# Interface substitutions in an antibody Fv against a VOC domain-containing protein

The target is a VOC domain-containing protein from Actinomycetes: MAAMTLALGMITVDALAPAPLATWWADQLGGRIVEENDGYFVVVAVGEGTPLFAFQQVEDPTPGKNRIHLDLTTDDLESEVERLVAAGATKIADREMPGFAWVTLADPDGNQFCVSARHEAEATS

The starting Fv, with heavy (HC) and light (LC) chains each numbered sequentially: VH: EVQLVQSGAEVKKPGSSVKVSCKASGYDFEYSGVSWVRQAPGQGLEWMGEINTVYGTIYYAQKFQGRVTITADESTSTAYMELSSLRSEDTAVYYCARVSIVLLAIMYWGQGTLVTVSS VL: NFMLTQPHSVSESPGKTVTISCTRSSGSISDGHVQWYQQRPGSAPTTVIYRDKNRPSGVPDRFSGSIDSSSNSASLTISGLKTEDEADYYCQSRDSSTLHAVFGGGTKLTVL

This is the structural model for those sequences.
């Protein structure tokens, strides 16, 4: 049996200091650190069926706005945004289109990501 | 703390098989690798093979291909190495070791299991 | 595949410095990261260096590792030698194409 297509196994973020950033993201996603490697390469497992989330030490992380942008969902957008800011995220912008709202935030290292409310198909039907 | 606790010493006859267990604790077994290394009396370390439990990938050293079977049971956090068609030159201490999935470095070693093959 | 060649034995006095070499037979030493293991008599190996120069927690900073591309070798250096450092030392790398691990033959360090 051979792989027929690519599978997304891991998302790796470059950081000057991987350990505190990995811990922060593990807390927000309900994940756990599964490898620490003395802070050089820290690996977070979030859940079955989800790619590993990892943080690699580099001396020169790419400056500016990140080109890959995580889109996360939650049950209560307003409460989750308040919680994230209290946890150390920076709120960048509120965004909307008809029927949809989301918030752009930055993690403690300045990587931007979006959060929106989760839809349940049964709730709409 | 990481611990790898191996099964006890065994005495085997030529032509039989041995299965050594390696129970892991203190880390997430399902997100790691386990390497098997043996050491014959007075000799150096000899790599036998390795399992990556994340992807289920198994590697066997060419010398042992066809005689060694490496498996893992995530529900008990236990890895196994089975060596068949034993000969006297298979007398050795057999070690399991934890391998980092991203660094591929052997980091922590079990206590070793002596397998003696004699008639 | 390649071989890793170590001296059979080295000796040095307490308080001095010793260097144990690990030479790769084919391909570049830089193609795979090098680990170093210490094995005291009757004991399991322990990792003293991983990825060429990193020390696990609890390993004294008098242990250091290095790579020399010009001699195609890795080195383990132990300064301030103590009698407890008397052990066998193994280098290890991986074949980059197969990911198989390759161990050096081992070096017996005697502290006189």
């Amino acid at each position: 049996m051979a792989a027929m297509t690519l599978a997304l196994g891991m998302i790796t973020v470059d950081a000057l200091a991987p350990a505190p950033l990995a811990t922060w993201w593990a807390d927000q996603l309900g994940g756990r650190i599964v490898e620490e490697n003395d802070g050089y390469f820290v690996v977070v497992a979030v859940g079955e069926g989800t790619p590993l989330f990892a943080f690699q030490q580099v001396e020169d992380p790419t400056p500016g706005k990140n080109r890959i942008h995580l889109d996360l969902t939650t049950d209560d957008l307003e409460s989750e945004v308040e919680r994230l800011v209290a946890a150390g995220a920076t709120k960048i912008a509120d965004r909307e289109m008809p029927g949809f709202a989301w918030v752009t935030l930055a993690d403690p290292d300045g990587n931007q990501f979006c959060v929106s409310a989760r839809h349940e198909a049964e709730a709409t039907s | 703390e990481v611990q790898l606790v191996q099964s006890g010493a065994e005495v085997k006859k030529p032509g039989s098989s041995v299965k050594v267990s390696c129970k892991a604790s203190g880390y997430d077994f399902e997100y790691s690798g386990v390497s098997w290394v043996r050491q014959a009396p007075g000799q150096g370390l000899e790599w036998m093979g390795e399992i990556n439990t994340v992807y289920g990938t198994i590697y066997y050293a060419q010398k042992f291909q066809g005689r060694v079977t490496i498996t893992a049971d995530e529900s008990t956090s236990t890895a196994y190495m089975e060596l068949s068609s034993l000969r006297s030159e298979d007398t050795a201490v057999y070690y399991c070791a934890r391998v980092s999935i991203v660094l591929l470095a052997i980091m922590y070693w079990g206590q070793g299991t002596l397998v003696t093959v004699s008639s | 595949n390649f071989m890793l060649t170590q001296p059979h034995s080295v000796s040095e006095s307490p308080g001095k410095t010793v260097t144990i070499s690990c030479t790769r037979s084919s391909g570049s030493i830089s193609d795979g990261h090098v680990q170093w293991y210490q094995q005291r008599p009757g004991s399991a190996p322990t990792t003293v260096i991983y990825r060429d120069k990193n020390r696990p927690s609890g390993v004294p900073d008098r242990f250091s590792g290095s790579i020399d591309s010009s001699s195609n070798s890795a080195s383990l250096t132990i300064s301030g030698l103590k009698t407890e450092d008397e052990a066998d030392y193994y280098c290890q790398s991986r074949d980059s194409s197969t990911l198989h691990a390759v161990f050096g033959g081992g070096t017996k360090l005697t502290v006189l």

All structures and binding outcomes here come from computation rather than measurement.

## HC S100G/L103I

In CDR-H3, HC S100 hydrogen-bonds to target E35, and HC L103 rests against target N37 and F41. Changing them to glycine and isoleucine is predicted to be harmless but no help, so the starting design remains the running best.

Isoleucine keeps leucine's partners, while the serine's bond disappears and LC Y50 loses its packing against target D38. New backbone hydrogen bonds from HC V102 and I103 to target E35 may compensate.

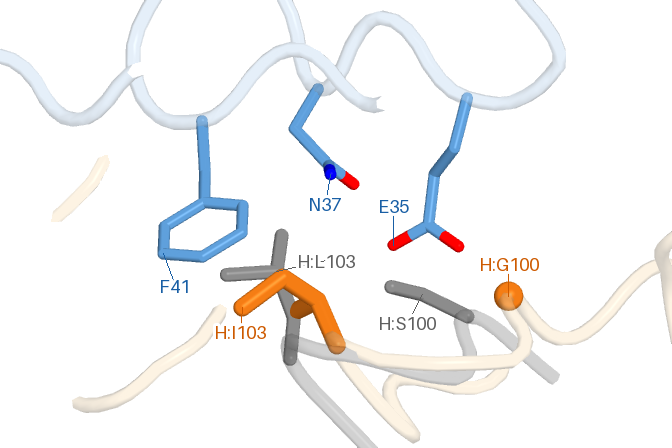
HC S100G/L103I beside target E35, N37 and F41, with old side chains gray, new ones orange and target residues blue. Throughout, dashed lines are the polar contacts of just the one model drawn; some don't hold up in repeat predictions, and the text doesn't count them.

## HC R98H/V102R

This mutant puts histidine at HC R98, which hydrogen-bonds to the backbone of target V34, and arginine at HC V102, which nestles among target M10, F41 and V43. The pair is predicted to weaken binding severely and is dropped.

The Fv cannot be placed reliably on the target. Forcing a long, charged side chain into a hydrophobic patch is a likely cause, though the histidine may contribute.

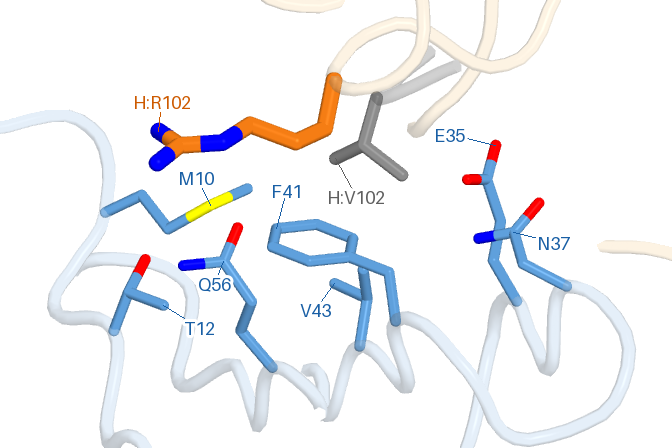
HC V102R with target M10, F41, V43 and their neighbors.

## HC L103S

Serine replaces HC L103, the leucine lying against target N37 and F41. The result is a predicted loss, and leucine stays.

The modelled complex is too uncertain to inspect, but a small hydroxyl side chain probably cannot cover the phenylalanine ring as leucine and isoleucine do.

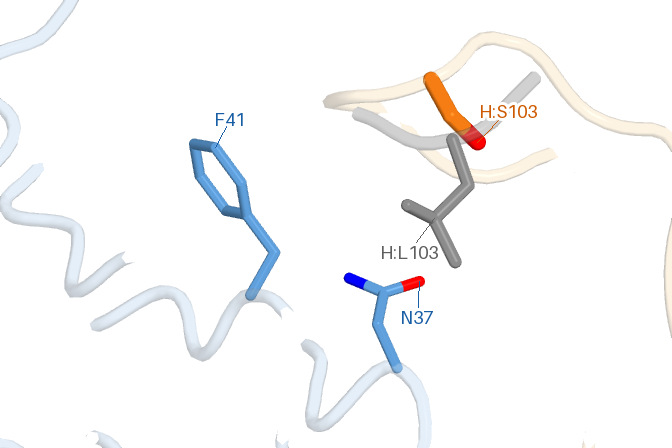
HC L103S next to target N37 and F41.

## HC S100K with LC S57V

HC S100, bonded to target E35, becomes lysine, while LC S57 in CDR-L2, which only grazes target D38, becomes valine. Together they are predicted to destabilize the complex, and neither is kept.

No dependable binding geometry emerges. Lysine might seem a natural partner for glutamate, but it may be too long for this site. Its effect cannot be separated from the valine's.

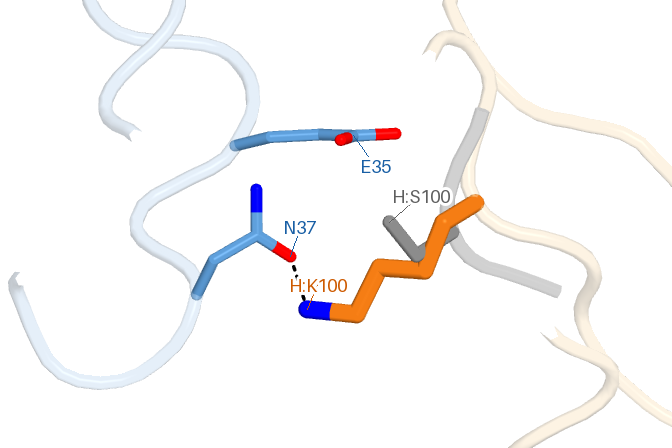
HC S100K near target E35 and N37.

## HC N52Q

HC N52 in CDR-H2 makes no consistent contact with the target. Lengthening it to glutamine leaves predicted binding about the same, and the running best is unchanged.

Glutamine finds no lasting partner either, which fits a conservative exchange outside the interface.

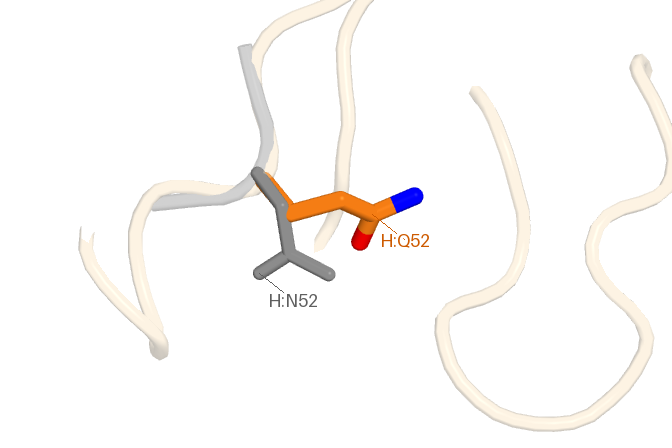
HC N52Q, with no target residue near enough to show.

## HC R98Y

At the base of CDR-H3, tyrosine replaces HC R98, the arginine bonded to the backbone of target V34. The substitution is predicted to be neutral and is not carried forward.

Tyrosine merely brushes target E35. The backbone bond goes, as does the packing of LC Y50 and N54 against target D38 and Y40, respectively. The arginine's bond thus seems dispensable, which casts more suspicion on HC V102R in the earlier pair.

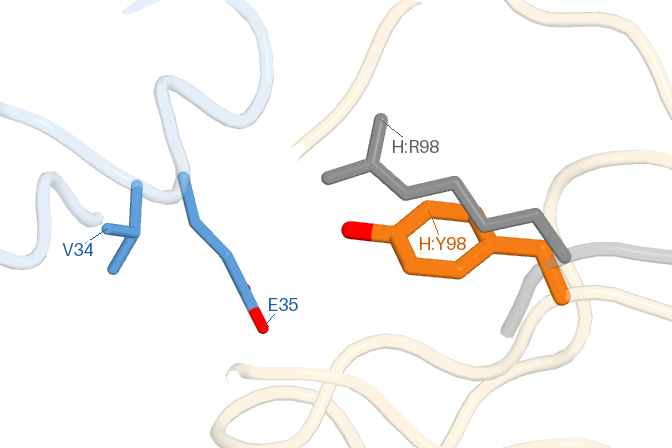
HC R98Y beside target V34 and E35.

## HC Y31S

HC Y31 in CDR-H1 lies across target V34, A45 and L52, all strand residues. Trimming it to serine brings a large predicted loss, so tyrosine is retained.

The mutant's placement is unreliable. Presumably the broad ring shields these aliphatic side chains from water, which serine is too small and polar to do.

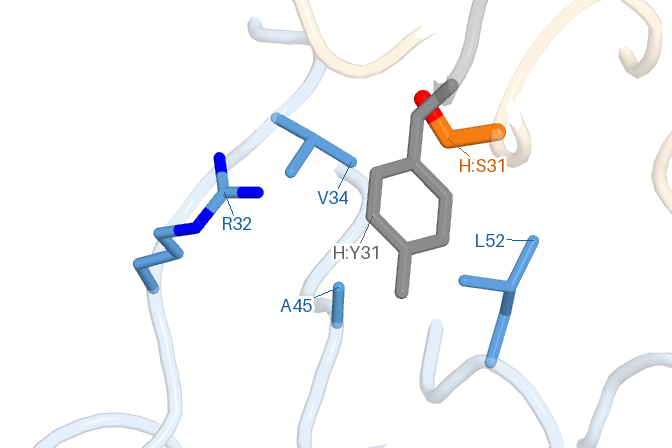
HC Y31S with target R32, V34, A45 and L52.

## LC N54W

LC N54 in CDR-L2 touches Y40 in a target loop. Tryptophan here is predicted to strengthen binding, and this mutant becomes the running best.

The indole reaches both target Y40 and F41. Nearby, LC Y50 settles against target N37, and the backbone of LC R55 hydrogen-bonds to target Y40. Fuller coverage of this aromatic patch plausibly explains the gain.

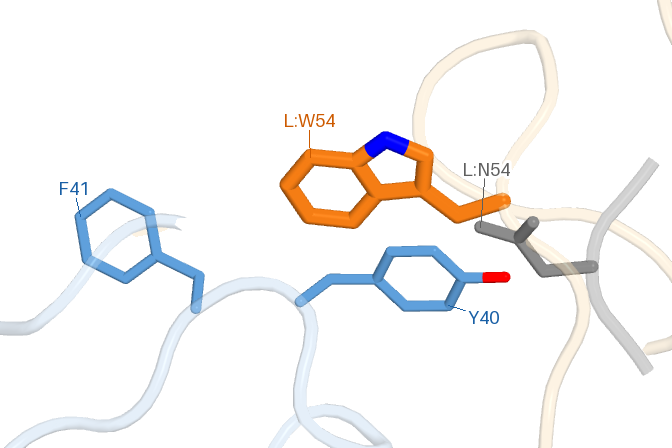
LC N54W against target Y40 and F41.

## HC S100Y

Tyrosine replaces HC S100, the small hydrogen-bond partner of target E35. It is predicted to be very harmful and is discarded.

There is no trustworthy model of the new contacts. Tyrosine retains a hydroxyl but carries it much farther out, and its ring probably crowds the target.

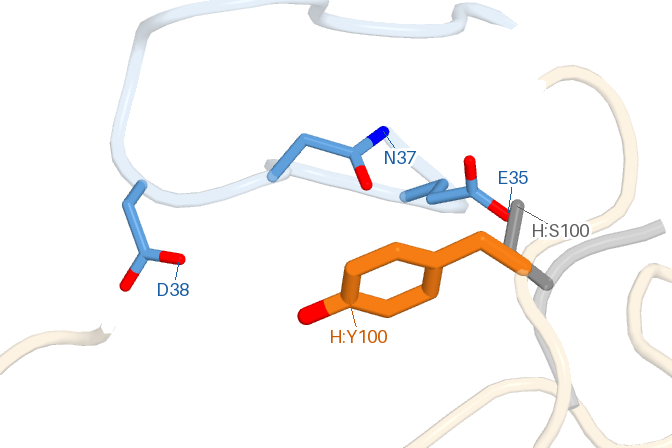
HC S100Y near target E35, N37 and D38.

## HC I101R

HC I101 in CDR-H3 hydrogen-bonds to target E35 through its backbone. Arginine is predicted to be harmless here, though it does not displace the running best.

The backbone bond survives and arginine reaches target L52, while packing is lost between HC D28 and target R32 and between LC Y50 and target N37. A position that works through its main chain may well tolerate different side chains.

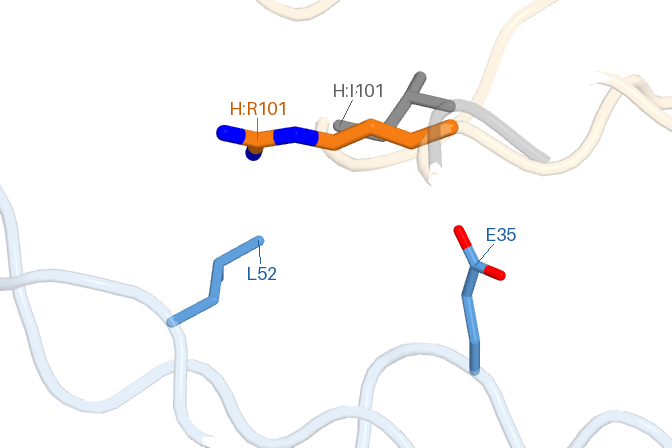
HC I101R with target E35 and L52.

## LC P56H

LC P56 in CDR-L2 makes only glancing contact with target D38. Histidine gives a predicted gain and joins LC N54W in the running best.

The imidazole lies against that aspartate and hydrogen-bonds to it, whereas proline has no donor to offer. This apparently outweighs the lost packing of LC Y50 against target N37.

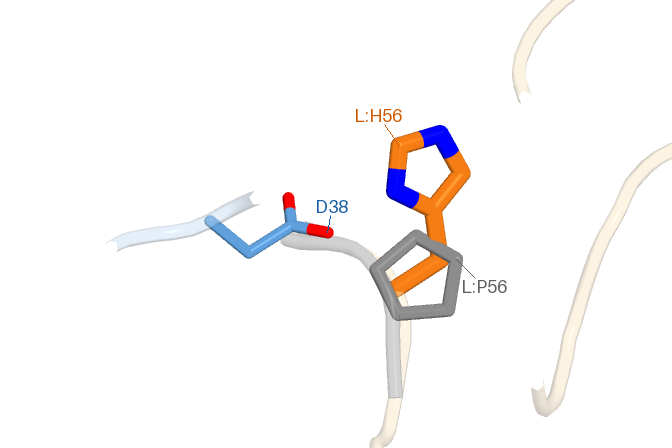
LC P56H beside target D38.

## HC I101Q/V102K

Glutamine replaces HC I101, whose backbone bonds to target E35, and lysine replaces HC V102 amid target M10, F41 and V43. The combination is predicted to weaken binding and is set aside.

Glutamine preserves the backbone bond. Lysine still touches target M10 and F41 but loses V43. Since HC 101 tolerates arginine, the likelier problem is charge in the hydrophobic patch, although neither substitution is tested alone.

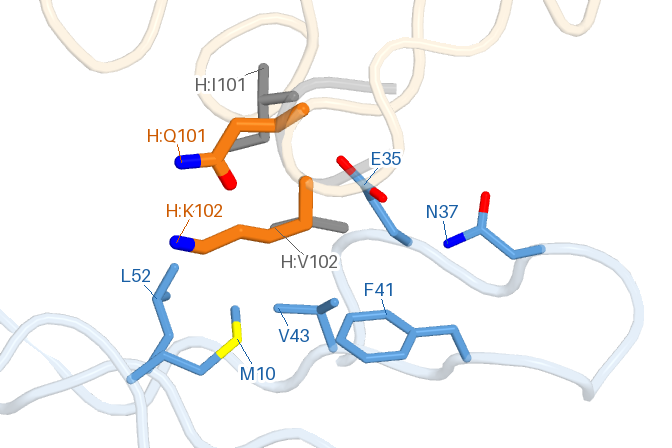
HC I101Q/V102K with target M10, E35, F41, V43 and nearby residues.

## HC G33A with LC W54R

HC G33 in CDR-H1, which has no regular target partner, becomes alanine, and LC W54, lying against target Y40 and F41, becomes arginine. The pair is predicted to stabilize the complex, and both enter the running best.

Arginine keeps the contact with target Y40 but gives up F41. HC L103 and LC Y50 now also meet that tyrosine, and HC S100 gains a hydrogen bond to target N37. Arginine suits an aromatic neighbor, and alanine may stiffen its loop, but either could be behind the closer fit.

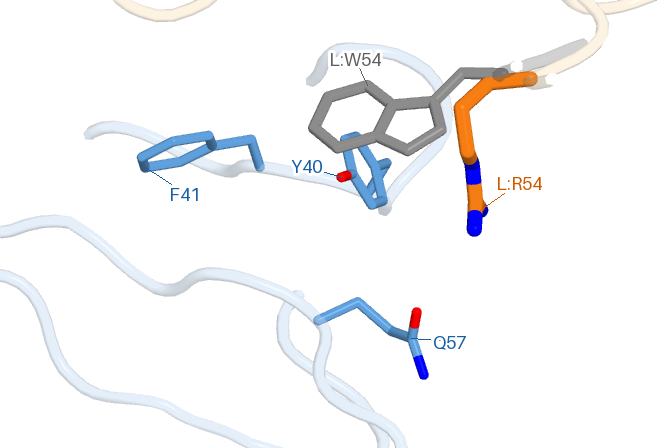
LC W54R with target Y40, F41 and Q57.

## HC S100G

HC S100 now hydrogen-bonds to both target E35 and N37. Glycine, introduced alone this time, is predicted to be harmful, so serine remains.

The backbones of HC V102 and L103 pick up bonds to target E35, and LC Y50 shifts its packing from target Y40 to N37. Unlike in the neutral HC S100G/L103I mutant, removing serine now also costs the bond to target N37, which may explain the difference. Alternatively, isoleucine may have offset a loss there.

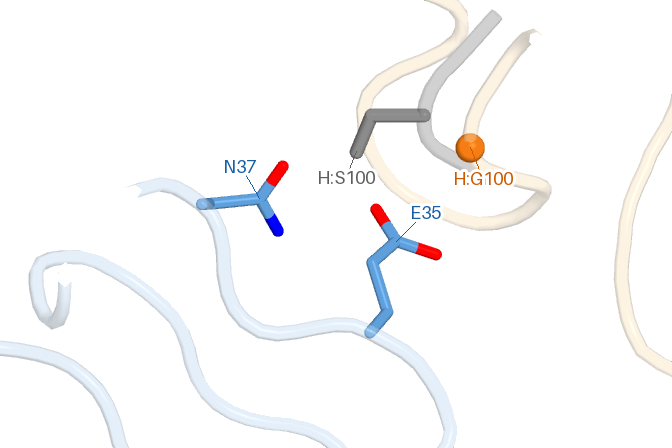
HC S100G beside target E35 and N37.

## HC V34H/T53L

Neither HC V34 in CDR-H1 nor HC T53 in CDR-H2 keeps contact with the target. Changing them to histidine and leucine is predicted to be helpful, and the running best takes both.

The new residues form no persistent target contacts either, so the contacts do not explain this gain.

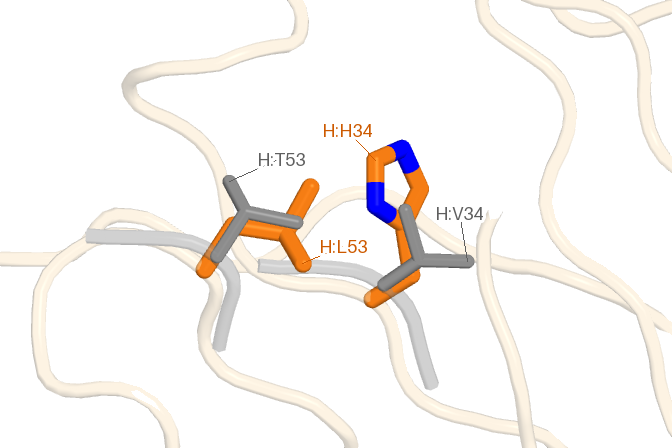
HC V34H/T53L, with no target residue close enough to draw.

## HC S100R with LC Y50G

Arginine replaces HC S100, the partner of target E35 and N37. Glycine replaces LC Y50, a framework residue that hydrogen-bonds to target D38 and the N37 backbone and leans on target D38 and Y40. A large predicted loss follows, and both are rejected.

The binding mode is left unresolved. Crowding at HC 100 would fit the lysine and tyrosine mutants, but removing the well-connected LC tyrosine could be just as damaging.

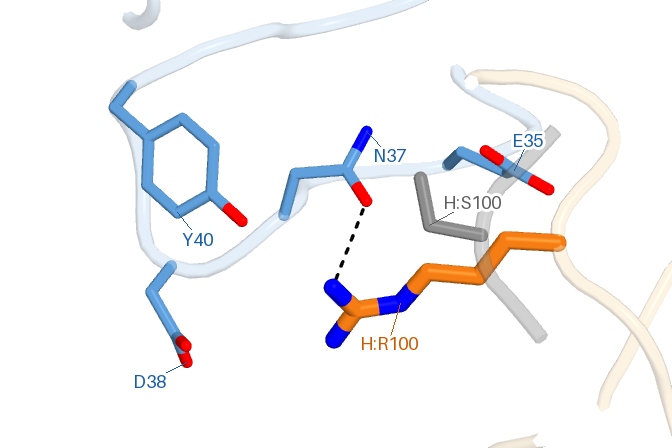
HC S100R near target E35, N37, D38 and Y40.

## HC G33A/V34H/T53L with LC N54R/P56H

The best design overall carries these substitutions and is predicted to bind far better than the start, with a confidently modelled interface: VH: EVQLVQSGAEVKKPGSSVKVSCKASGYDFEYSAHSWVRQAPGQGLEWMGEINLVYGTIYYAQKFQGRVTITADESTSTAYMELSSLRSEDTAVYYCARVSIVLLAIMYWGQGTLVTVSS VL: NFMLTQPHSVSESPGKTVTISCTRSSGSISDGHVQWYQQRPGSAPTTVIYRDKRRHSGVPDRFSGSIDSSSNSASLTISGLKTEDEADYYCQSRDSSTLHAVFGGGTKLTVL

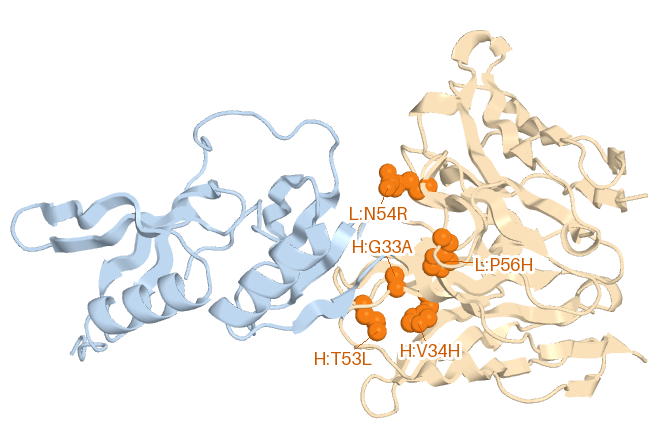
The final complex, with the target pale blue, the Fv pale orange and side chains that differ from the start as orange spheres.

On the target's strands, the predictions favor hydrophobic cover: an aromatic ring at HC 31 over target V34, A45 and L52, a compact aliphatic residue at HC 102 among target M10, F41 and V43, and leucine or perhaps isoleucine at HC 103. HC 100 is best kept as serine, bonding to target E35 and N37, while HC 98 and 101 are more permissive. Acidic HC D28 and E30 form modelled salt bridges with target R32, though neither is varied.

Along the target's N37 to Y40 loop, the predictions favor side chains that combine surface contact with hydrogen-bonding capacity. The best design has tyrosine at LC 50, histidine at LC 56 facing target D38, and arginine at LC 54 against target Y40, where tryptophan also outperforms asparagine. The predictions argue against shrinking HC 31 or 103 to serine or putting bulk at HC 100 and, on the evidence of paired substitutions only, against positive charge at HC 102 or removing the ring at LC 50.